Mutations in an antibody Fv modelled against a bacterial MIP18 family-like domain-containing protein

The starting design was an antibody Fv that sat across a helix and neighbouring loops of its target, a bacterial MIP18 family-like domain-containing protein. All structures and binding outcomes here were computed, and none was tested experimentally.

Target sequence: MPPARPKKEEIEMTTTLITKEQIMDALKPIQDPELSIGIVDLGLIYDAKFDESTKKIIVEMTLTSPGCPVGPQLMAAVHTKAAGIPGVSDAEVKLVWTPKWDPKIMASEEAKDQLGIF

Starting Fv sequence: VH: EVQLVESGGGLVQPGGSLRLSCAASGFTFKYLFMHWVRQAPGKGLEWVASIFPSLGLTSYADSVKGRFTISADTSKNTAYLQMNSLRAEDTAVYYCAREDVDLDEETGRLNLDGLDYWGQGTLVTVSS VL: DIQMTQSPSSLSASVGDRVTITCRASQSISNYLAWYQQKPGKAPKLLIYSASSLQSGVPSRFSGSRSGTDFTLTISSLQPEDFATYYCQQLYSSRGTFGQGTKVEIK

Modelled complex:
């Protein structure tokens, strides 16, 4: 076992880990304007990742239907909330249609109660 | 302090092109939509196009779709409207305006704050 | 597109009158409606956003309300500077369409 050498320089390690759970918590307040139910609880956020190298968040989301007129506004709100998380440089918001949104599978129990489904 | 200044209007023949600019000062292009709204002489307001610069999300009125292109350069704090295949009915004063997107802290609902700042307008005349 | 039907197209009123202007949306737009004032040769000015919220710097005689898809702008006591054209705009979609306008004229 080699003897410990005094380090000539101290490597400063900054750990910025933004978890999917933290991103989802930041997005929870955002409501669908027609349903008045949170978009997270509706299951409209399919994925949320933090890239430690770029410090960017990438969100994949869908809408309740392909012709939703509020789509751009919801995407803008998601971008604004994600990009506003401390330590985040920018956010991408991607609209995806696969898998097709199915609230029976994807919505929280609270959202299912509000929608009247099981 | 917040100011929007349009430029690039003028006289153009039918089928011609113009590029309008909207230079912003007093704020940066973040977390907001930029809009173009036009008003033909003696007529009401007509929404033309919008962009959310941070995501490049664009929308167009049916009357201009395929002919007009909205864009933004966040490094220059400027929005643009490229107008091609101009027609007489495109004659109007063109305004740029901004719209903040905000979240109501108490309810979680989106506040769409309306078009809170407008430029002075630039006149586009399409005539032979 | 979401159509905004504004009424009346014009009205005549005296200083001190209560003025009411309405917009009806062709579908539900929640409370995403704005009201604007425009004077000749000037850009429009935002008065009301989110159906009933008063923009900073706008006199309290202006108010907005919603009942379903019907939206109302009220001026409680008309002042000389209020003679103008008023527009509603839906902001529910990114294609934010305007009503056709209401010209308020001096009687």
């Amino acid at each position: 076992m080699p003897p410990a050498r005094p380090k000539k320089e101290e490597i400063e390690m900054t750990t910025t880990l933004i978890t999917k759970e933290q991103i989802m918590d930041a997005l929870k307040p955002i409501q669908d304007p027609e349903l008045s139910i949170g978009i997270v609880d509706l299951g409209l956020i399919y994925d949320a990742k933090f890239d430690e190298s770029t410090k960017k968040i990438i969100v994949e989301m869908t809408l309740t239907s392909p012709g939703c007129p509020v789509g751009p506004q919801l995407m803008a709100a998601v971008h604004t909330k994600a990009a506003g998380i401390p330590g985040v440089s920018d956010a991408e918001v991607k609209l995806v249609w696969t898998p097709k949104w199915d609230p029976k599978i994807m919505a929280s129990e609270e959202a299912k109660d509000q929608l009247g489904i099981f | 302090e917040v100011q929007l200044v349009e430029s690039g209007g003028g006289l153009v023949q039918p089928g011609g092109s113009l590029r309008l600019s909207c230079a912003a000062s007093g704020f940066t292009f973040k977390y907001l939509f930029m809009h173009w709204v036009r008003q033909a002489p003696g007529k009401g307001l007509e929404w033309v196009a919008s962009i959310f610069p941070s995501l490049g999300l664009t929308s167009y009125a049916d009357s201009v779709k395929g002919r007009f292109t909205i864009s933004a350069d966040t490094s220059k704090n400027t929005a643009y409207l490229q107008m091609n295949s101009l027609r007489a009915e495109d004659t109007a004063v063109y305004y740029c305006a901004r719209e903040d997107v905000d979240l109501d802290e108490e309810t979680g609902r989106l506040n769409l704050d309306g078009l809170d700042y407008w430029g002075q307008g630039t006149l586009v005349t399409v005539s032979s | 597109d979401i159509q905004m039907t504004q009424s009346p197209s014009s009205l005549s009123a005296s200083v001190g009158d209560r003025v009411t202007i309405t917009c009806r949306a062709s579908q539900s737009i929640s409370n995403y409606l704005a009201w604007y004032q425009q004077k000749p040769g000037k850009a429009p000015k935002l008065l009301i956003y989110s159906a009933s919220s008063l923009q900073s710097g706008v006199p309290s005689r202006f108010s907005g309300s919603r009942s379903g898809t019907d939206f109302t702008l009220t001026i409680s006591s008309l002042q000389p500077e209020d003679f103008a054209t008023y527009y509603c705009q839906q902001l529910y979609s990114s294609r934010g369409t305007f009503g056709q306008g209401t010209k308020v004229e001096i009687k």

Residues were numbered sequentially along each chain. Heavy-chain CDR-H1 and CDR-H2 lay along the target helix from P72 to T80, while CDR-H3 reached from that helix to the target loop at I30 to P33. Light-chain CDR-L3 met target E34, P69, P72 and Q73. Each trial was compared with the parent, the best design up to that point.

The first trial combined heavy-chain G to Q at position 108 with light-chain S to N at position 93. The glycine had formed a backbone hydrogen bond with target Q31, and the serine had touched P69 and bonded through its backbone to Q73. The pair was predicted to weaken binding greatly. Q108 rested against target P29 and Q31, and N93 stayed beside P69, but both hydrogen bonds disappeared, so either mutation could have been responsible.

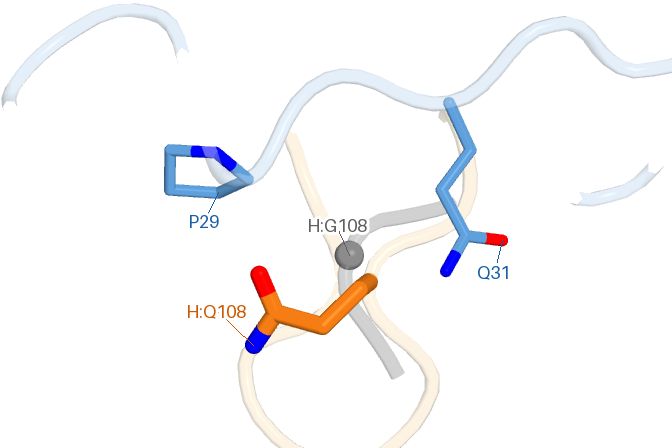
Heavy-chain G to Q at position 108 near target P29 and Q31, with the old side chain gray, the new one orange and target residues blue. In every panel, a dashed line is a polar contact in that particular model; the text follows the consensus of the predictions, so the two can differ.

Trial 2 changed heavy-chain L to V at position 55, where leucine had nestled against target M75, H79 and V93. This variant was expected to be a much weaker binder. Valine only grazed V93 and was probably too short to fill the largely hydrophobic site.

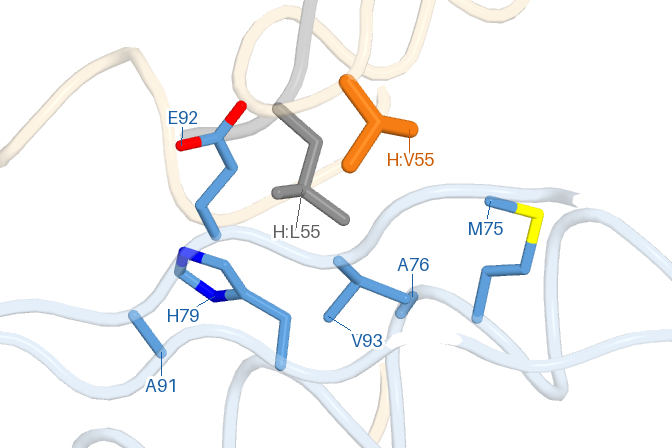
Heavy-chain L to V at position 55, with target M75, H79 and V93.

Trial 3 introduced light-chain S to Y at position 30, a CDR-L1 site without consistent target contact. Predicted binding was essentially unchanged. The tyrosine reached target E34, but an aromatic ring beside a carboxylate apparently offered little.

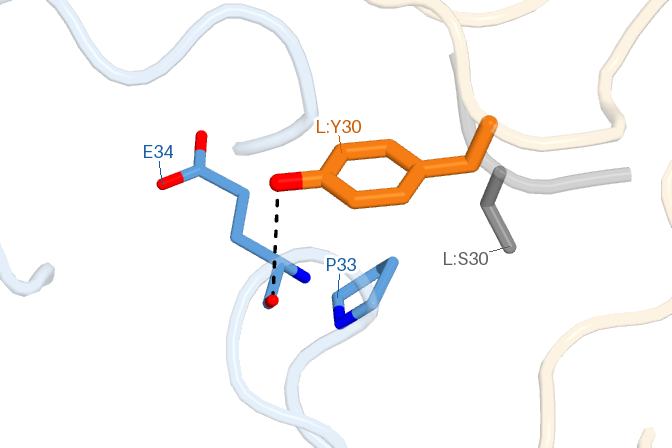
Light-chain S to Y at position 30, with target P33 and E34.

In trial 4, the mutation was heavy-chain F to Y at position 52, whose ring had lain against target A76 and H79. It was predicted to strengthen binding and was carried forward. Tyrosine kept those contacts and added hydrogen bonds to H79 and T80, suggesting that its hydroxyl found polar partners without disturbing the ring's fit.

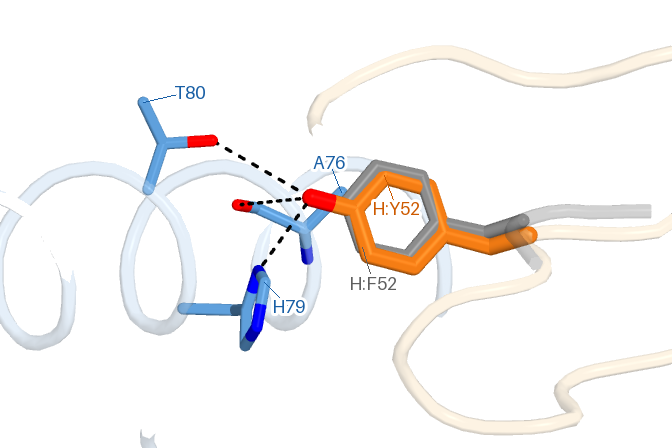
Heavy-chain F to Y at position 52, with target A76, H79 and T80.

Trial 5 paired heavy-chain L to Q at position 110 with light-chain S to N at position 94. The leucine had contacted target P33, Q73 and L74, while the serine had touched P72 and shared a backbone hydrogen bond with P69. A weaker binder was expected. N94 preserved the serine's contacts, but Q110 met only target A77. Heavy-chain F33 and L112 also lost Q73, although V101 gained A76. Removing a hydrophobic anchor was the likelier cause, though it was not isolated.

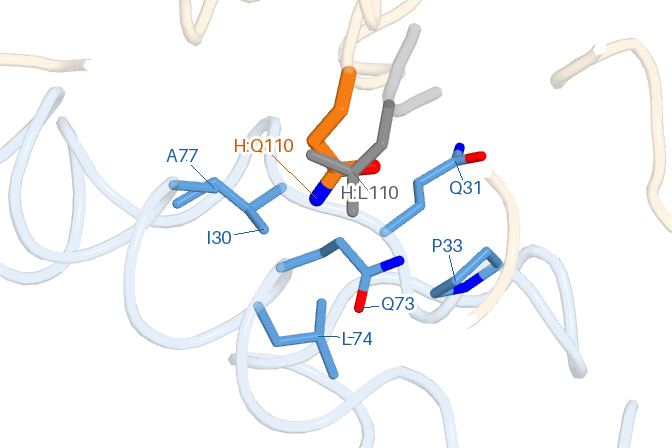
Heavy-chain L to Q at position 110, with target P33, Q73, L74 and A77.

Trial 6 made heavy-chain L to E at position 103, where leucine had touched target I30 and K81. The substitution was predicted to weaken binding. Glutamate formed a salt bridge with K81 but left I30, and heavy-chain L110 lost target L74. The charge pair apparently did not repay the lost nonpolar contact.

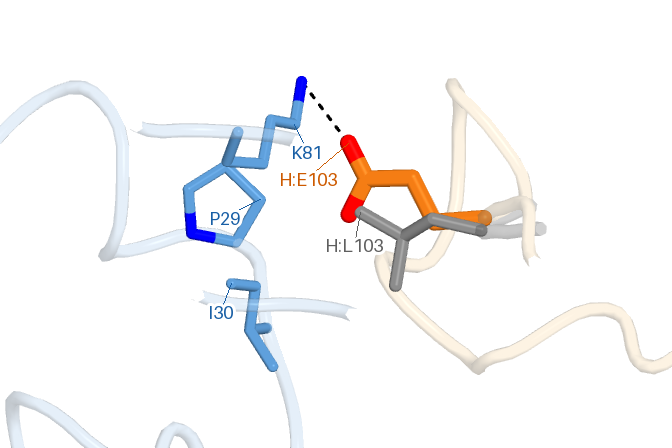
Heavy-chain L to E at position 103, with target I30 and K81.

Trial 7 combined heavy-chain Y to N at position 52 and G to F at position 108. These residues had hydrogen-bonded to target H79 and T80, and to Q31, respectively. The result was expected to be a far weaker binder. Its placement on the target was too uncertain to assign contacts. Losing the ring, crowding the glycine site, or both could have contributed.

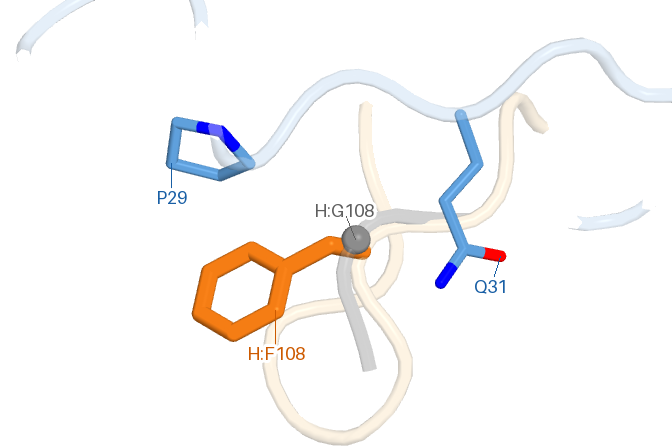
Heavy-chain G to F at position 108, with target P29 and Q31.

Trial 8 changed heavy-chain L to G at position 110, removing the side chain that met target P33, Q73 and L74. This was predicted to weaken binding. Glycine made no lasting contact, heavy-chain T107 and G108 lost their bonds to target Q31, and light-chain Y92 shifted from P69 to P33. The leucine probably both filled space and steadied CDR-H3.

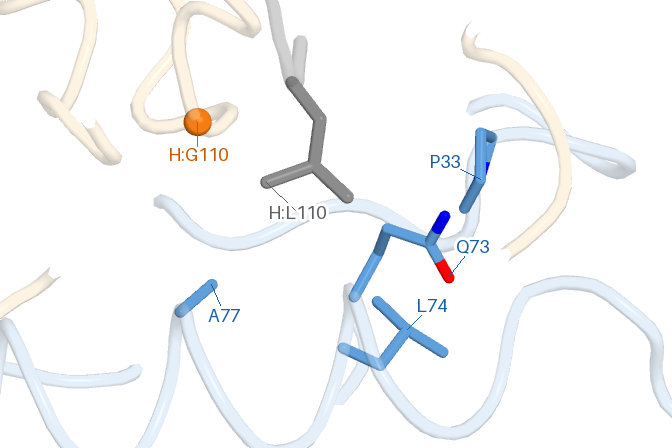
Heavy-chain L to G at position 110, with target P33, Q73 and L74.

Trial 9 brought together heavy-chain Y to F at position 31 and R to D at position 109. The tyrosine had covered target H79, T80 and A83, and the arginine had hydrogen-bonded to S36. Expected binding stayed about level. F31 kept the ring contacts, whereas D109 merely brushed target P29 and Q31. Heavy-chain T107 lost its Q31 bond and L110 lost L74. The contacts did not explain why these losses were tolerated.

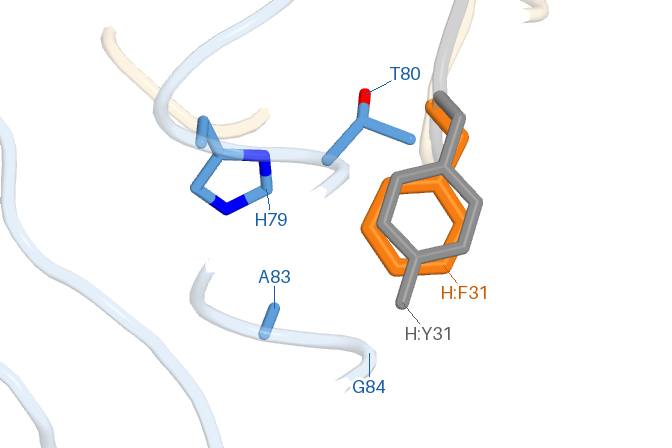
Heavy-chain Y to F at position 31, with target H79, T80 and A83.

Trial 10 combined heavy-chain L to V at position 103 and D to F at position 113. The leucine had touched target I30 and K81, while the aspartate had no regular partner on the target. This design was expected to be a stronger binder and became the parent, with both mutations retained. V103 kept the leucine's contacts, F113 stayed off the target, and heavy-chain K30 gained a hydrogen bond to the target S89 backbone. A subtle repositioning of the loops was plausible, but neither mutation could be credited alone.

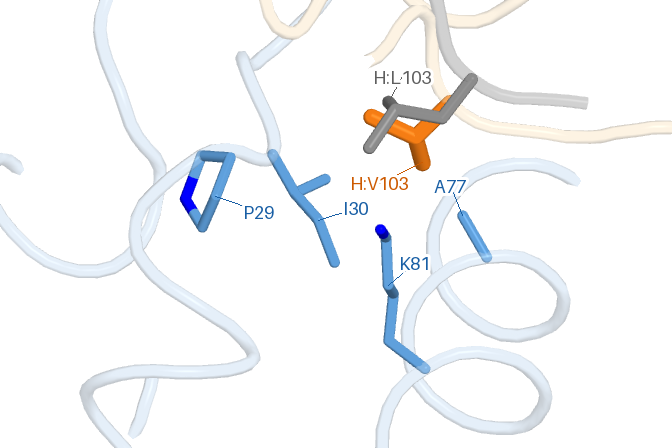
Heavy-chain L to V at position 103, with target I30 and K81.

In trial 11, heavy-chain R to K at position 109 replaced a residue now only skimming target Q31 and S36. No appreciable change in binding was predicted. Lysine made faint contact with Q31, consistent with a peripheral role.

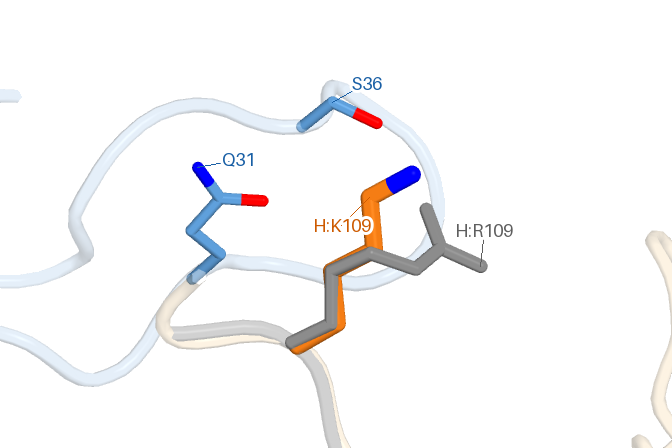
Heavy-chain R to K at position 109, with target Q31 and S36.

Trial 12 joined heavy-chain G to V at position 108 with light-chain Y to F at position 32. The glycine had bonded to the target Q31 backbone, and the tyrosine had lightly touched P33. Together they were predicted to weaken binding. V108 met target P29 and Q31, F32 settled against P33, and light-chain Y92 gained V70. However, hydrogen bonds from heavy-chain positions 30, 107 and 108 vanished, as did L110's contact with P33. Glycine may have permitted a backbone approach that larger residues hindered, although it was never replaced alone.

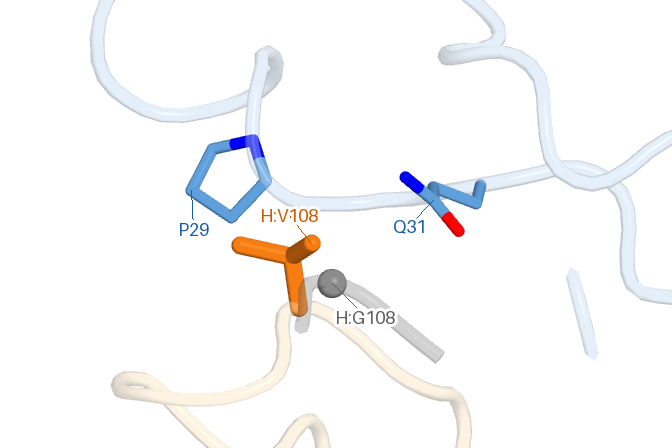
Heavy-chain G to V at position 108, with target P29 and Q31.

Trial 13 made heavy-chain L to I at position 55 and R to W at position 109. The leucine had contacted target M75, H79, E92 and V93, while the arginine had been marginal. The variant was expected to be a weaker binder. I55 lost E92, whereas W109 touched and hydrogen-bonded to Q31. As with valine, branching near the backbone may have fitted position 55 poorly, but a cost from tryptophan could not be excluded.

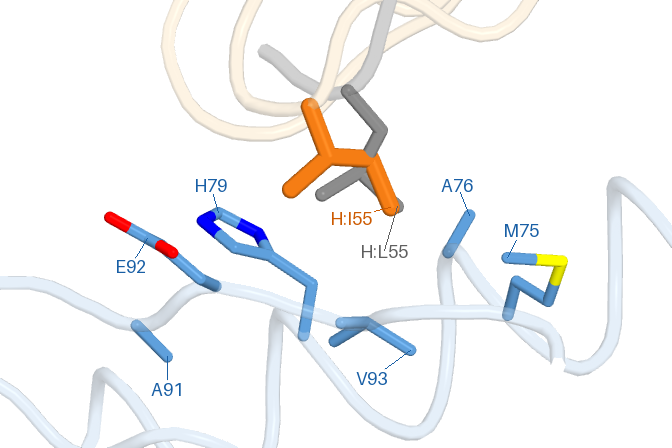
Heavy-chain L to I at position 55, with target M75, H79, E92 and V93.

Trial 14 combined heavy-chain F to L at position 33 with light-chain Y to F at position 92. The phenylalanine had spanned target P72, Q73 and A76, and the tyrosine had touched P69 and hydrogen-bonded to E34. These mutations were predicted to weaken binding. L33 scarcely reached A76, while F92 contacted P33, E34, P69 and V70 without the hydrogen bond. Light-chain Y32 gained P33, but light-chain L91 and heavy-chain K30 lost their bonds to target Q73 and S89. Either the missing ring or the missing hydroxyl could have mattered.

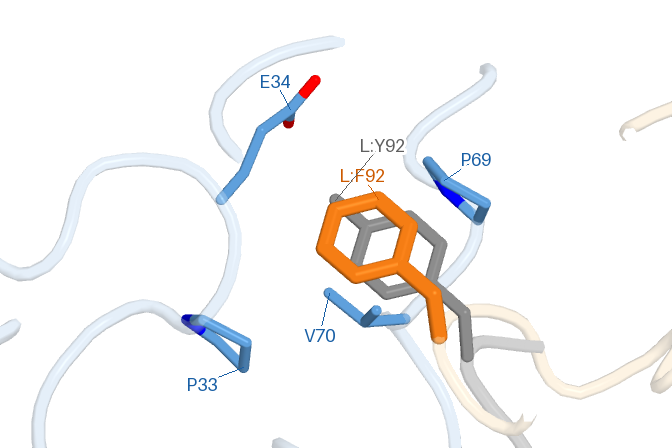
Light-chain Y to F at position 92, with target P33, E34, P69 and V70.

The best design came from trial 10 and carried heavy-chain F to Y at position 52, L to V at position 103 and D to F at position 113. It was expected to be a much stronger binder than the starting design. In its confidently modelled interface, heavy-chain Y52 kept the hydrogen bond to target H79, though not T80, and heavy-chain E105 formed a salt bridge with K81.

Final Fv sequence: VH: EVQLVESGGGLVQPGGSLRLSCAASGFTFKYLFMHWVRQAPGKGLEWVASIYPSLGLTSYADSVKGRFTISADTSKNTAYLQMNSLRAEDTAVYYCAREDVDVDEETGRLNLFGLDYWGQGTLVTVSS VL: DIQMTQSPSSLSASVGDRVTITCRASQSISNYLAWYQQKPGKAPKLLIYSASSLQSGVPSRFSGSRSGTDFTLTISSLQPEDFATYYCQQLYSSRGTFGQGTKVEIK

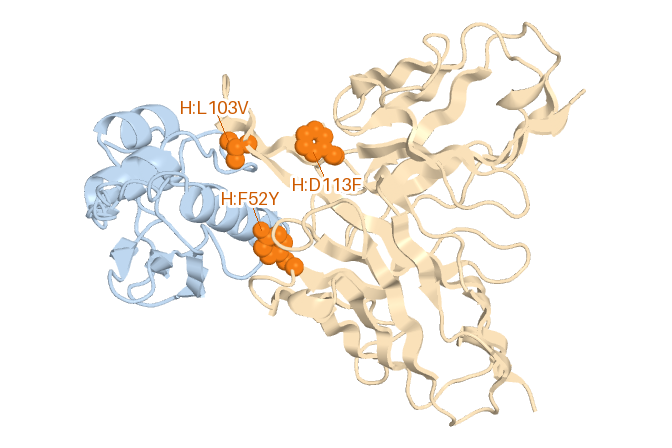
The final complex, with the target pale blue, the Fv pale orange and side chains differing from the start as orange spheres.

Overall, the predictions favored hydrophobic cover of the target helix, supported by hydrogen bonds. On the heavy chain, this meant tyrosine at 52 beside target H79, leucine at 55 against M75 and V93, a nonpolar residue at 103 against I30, and leucine at 110 against P33 and L74. Paired mutations gave more tentative support for keeping heavy-chain F33 and G108 and light-chain Y92 and S93, and for an aromatic ring with or without a hydroxyl at heavy-chain 31. Light-chain 30 and heavy-chain 109 tolerated some variation. The predictions argued against shortening the leucines at 55 and 110, trading nonpolar contact for a salt bridge at 103, or adding bulk where CDR-H3 met the backbone of target Q31.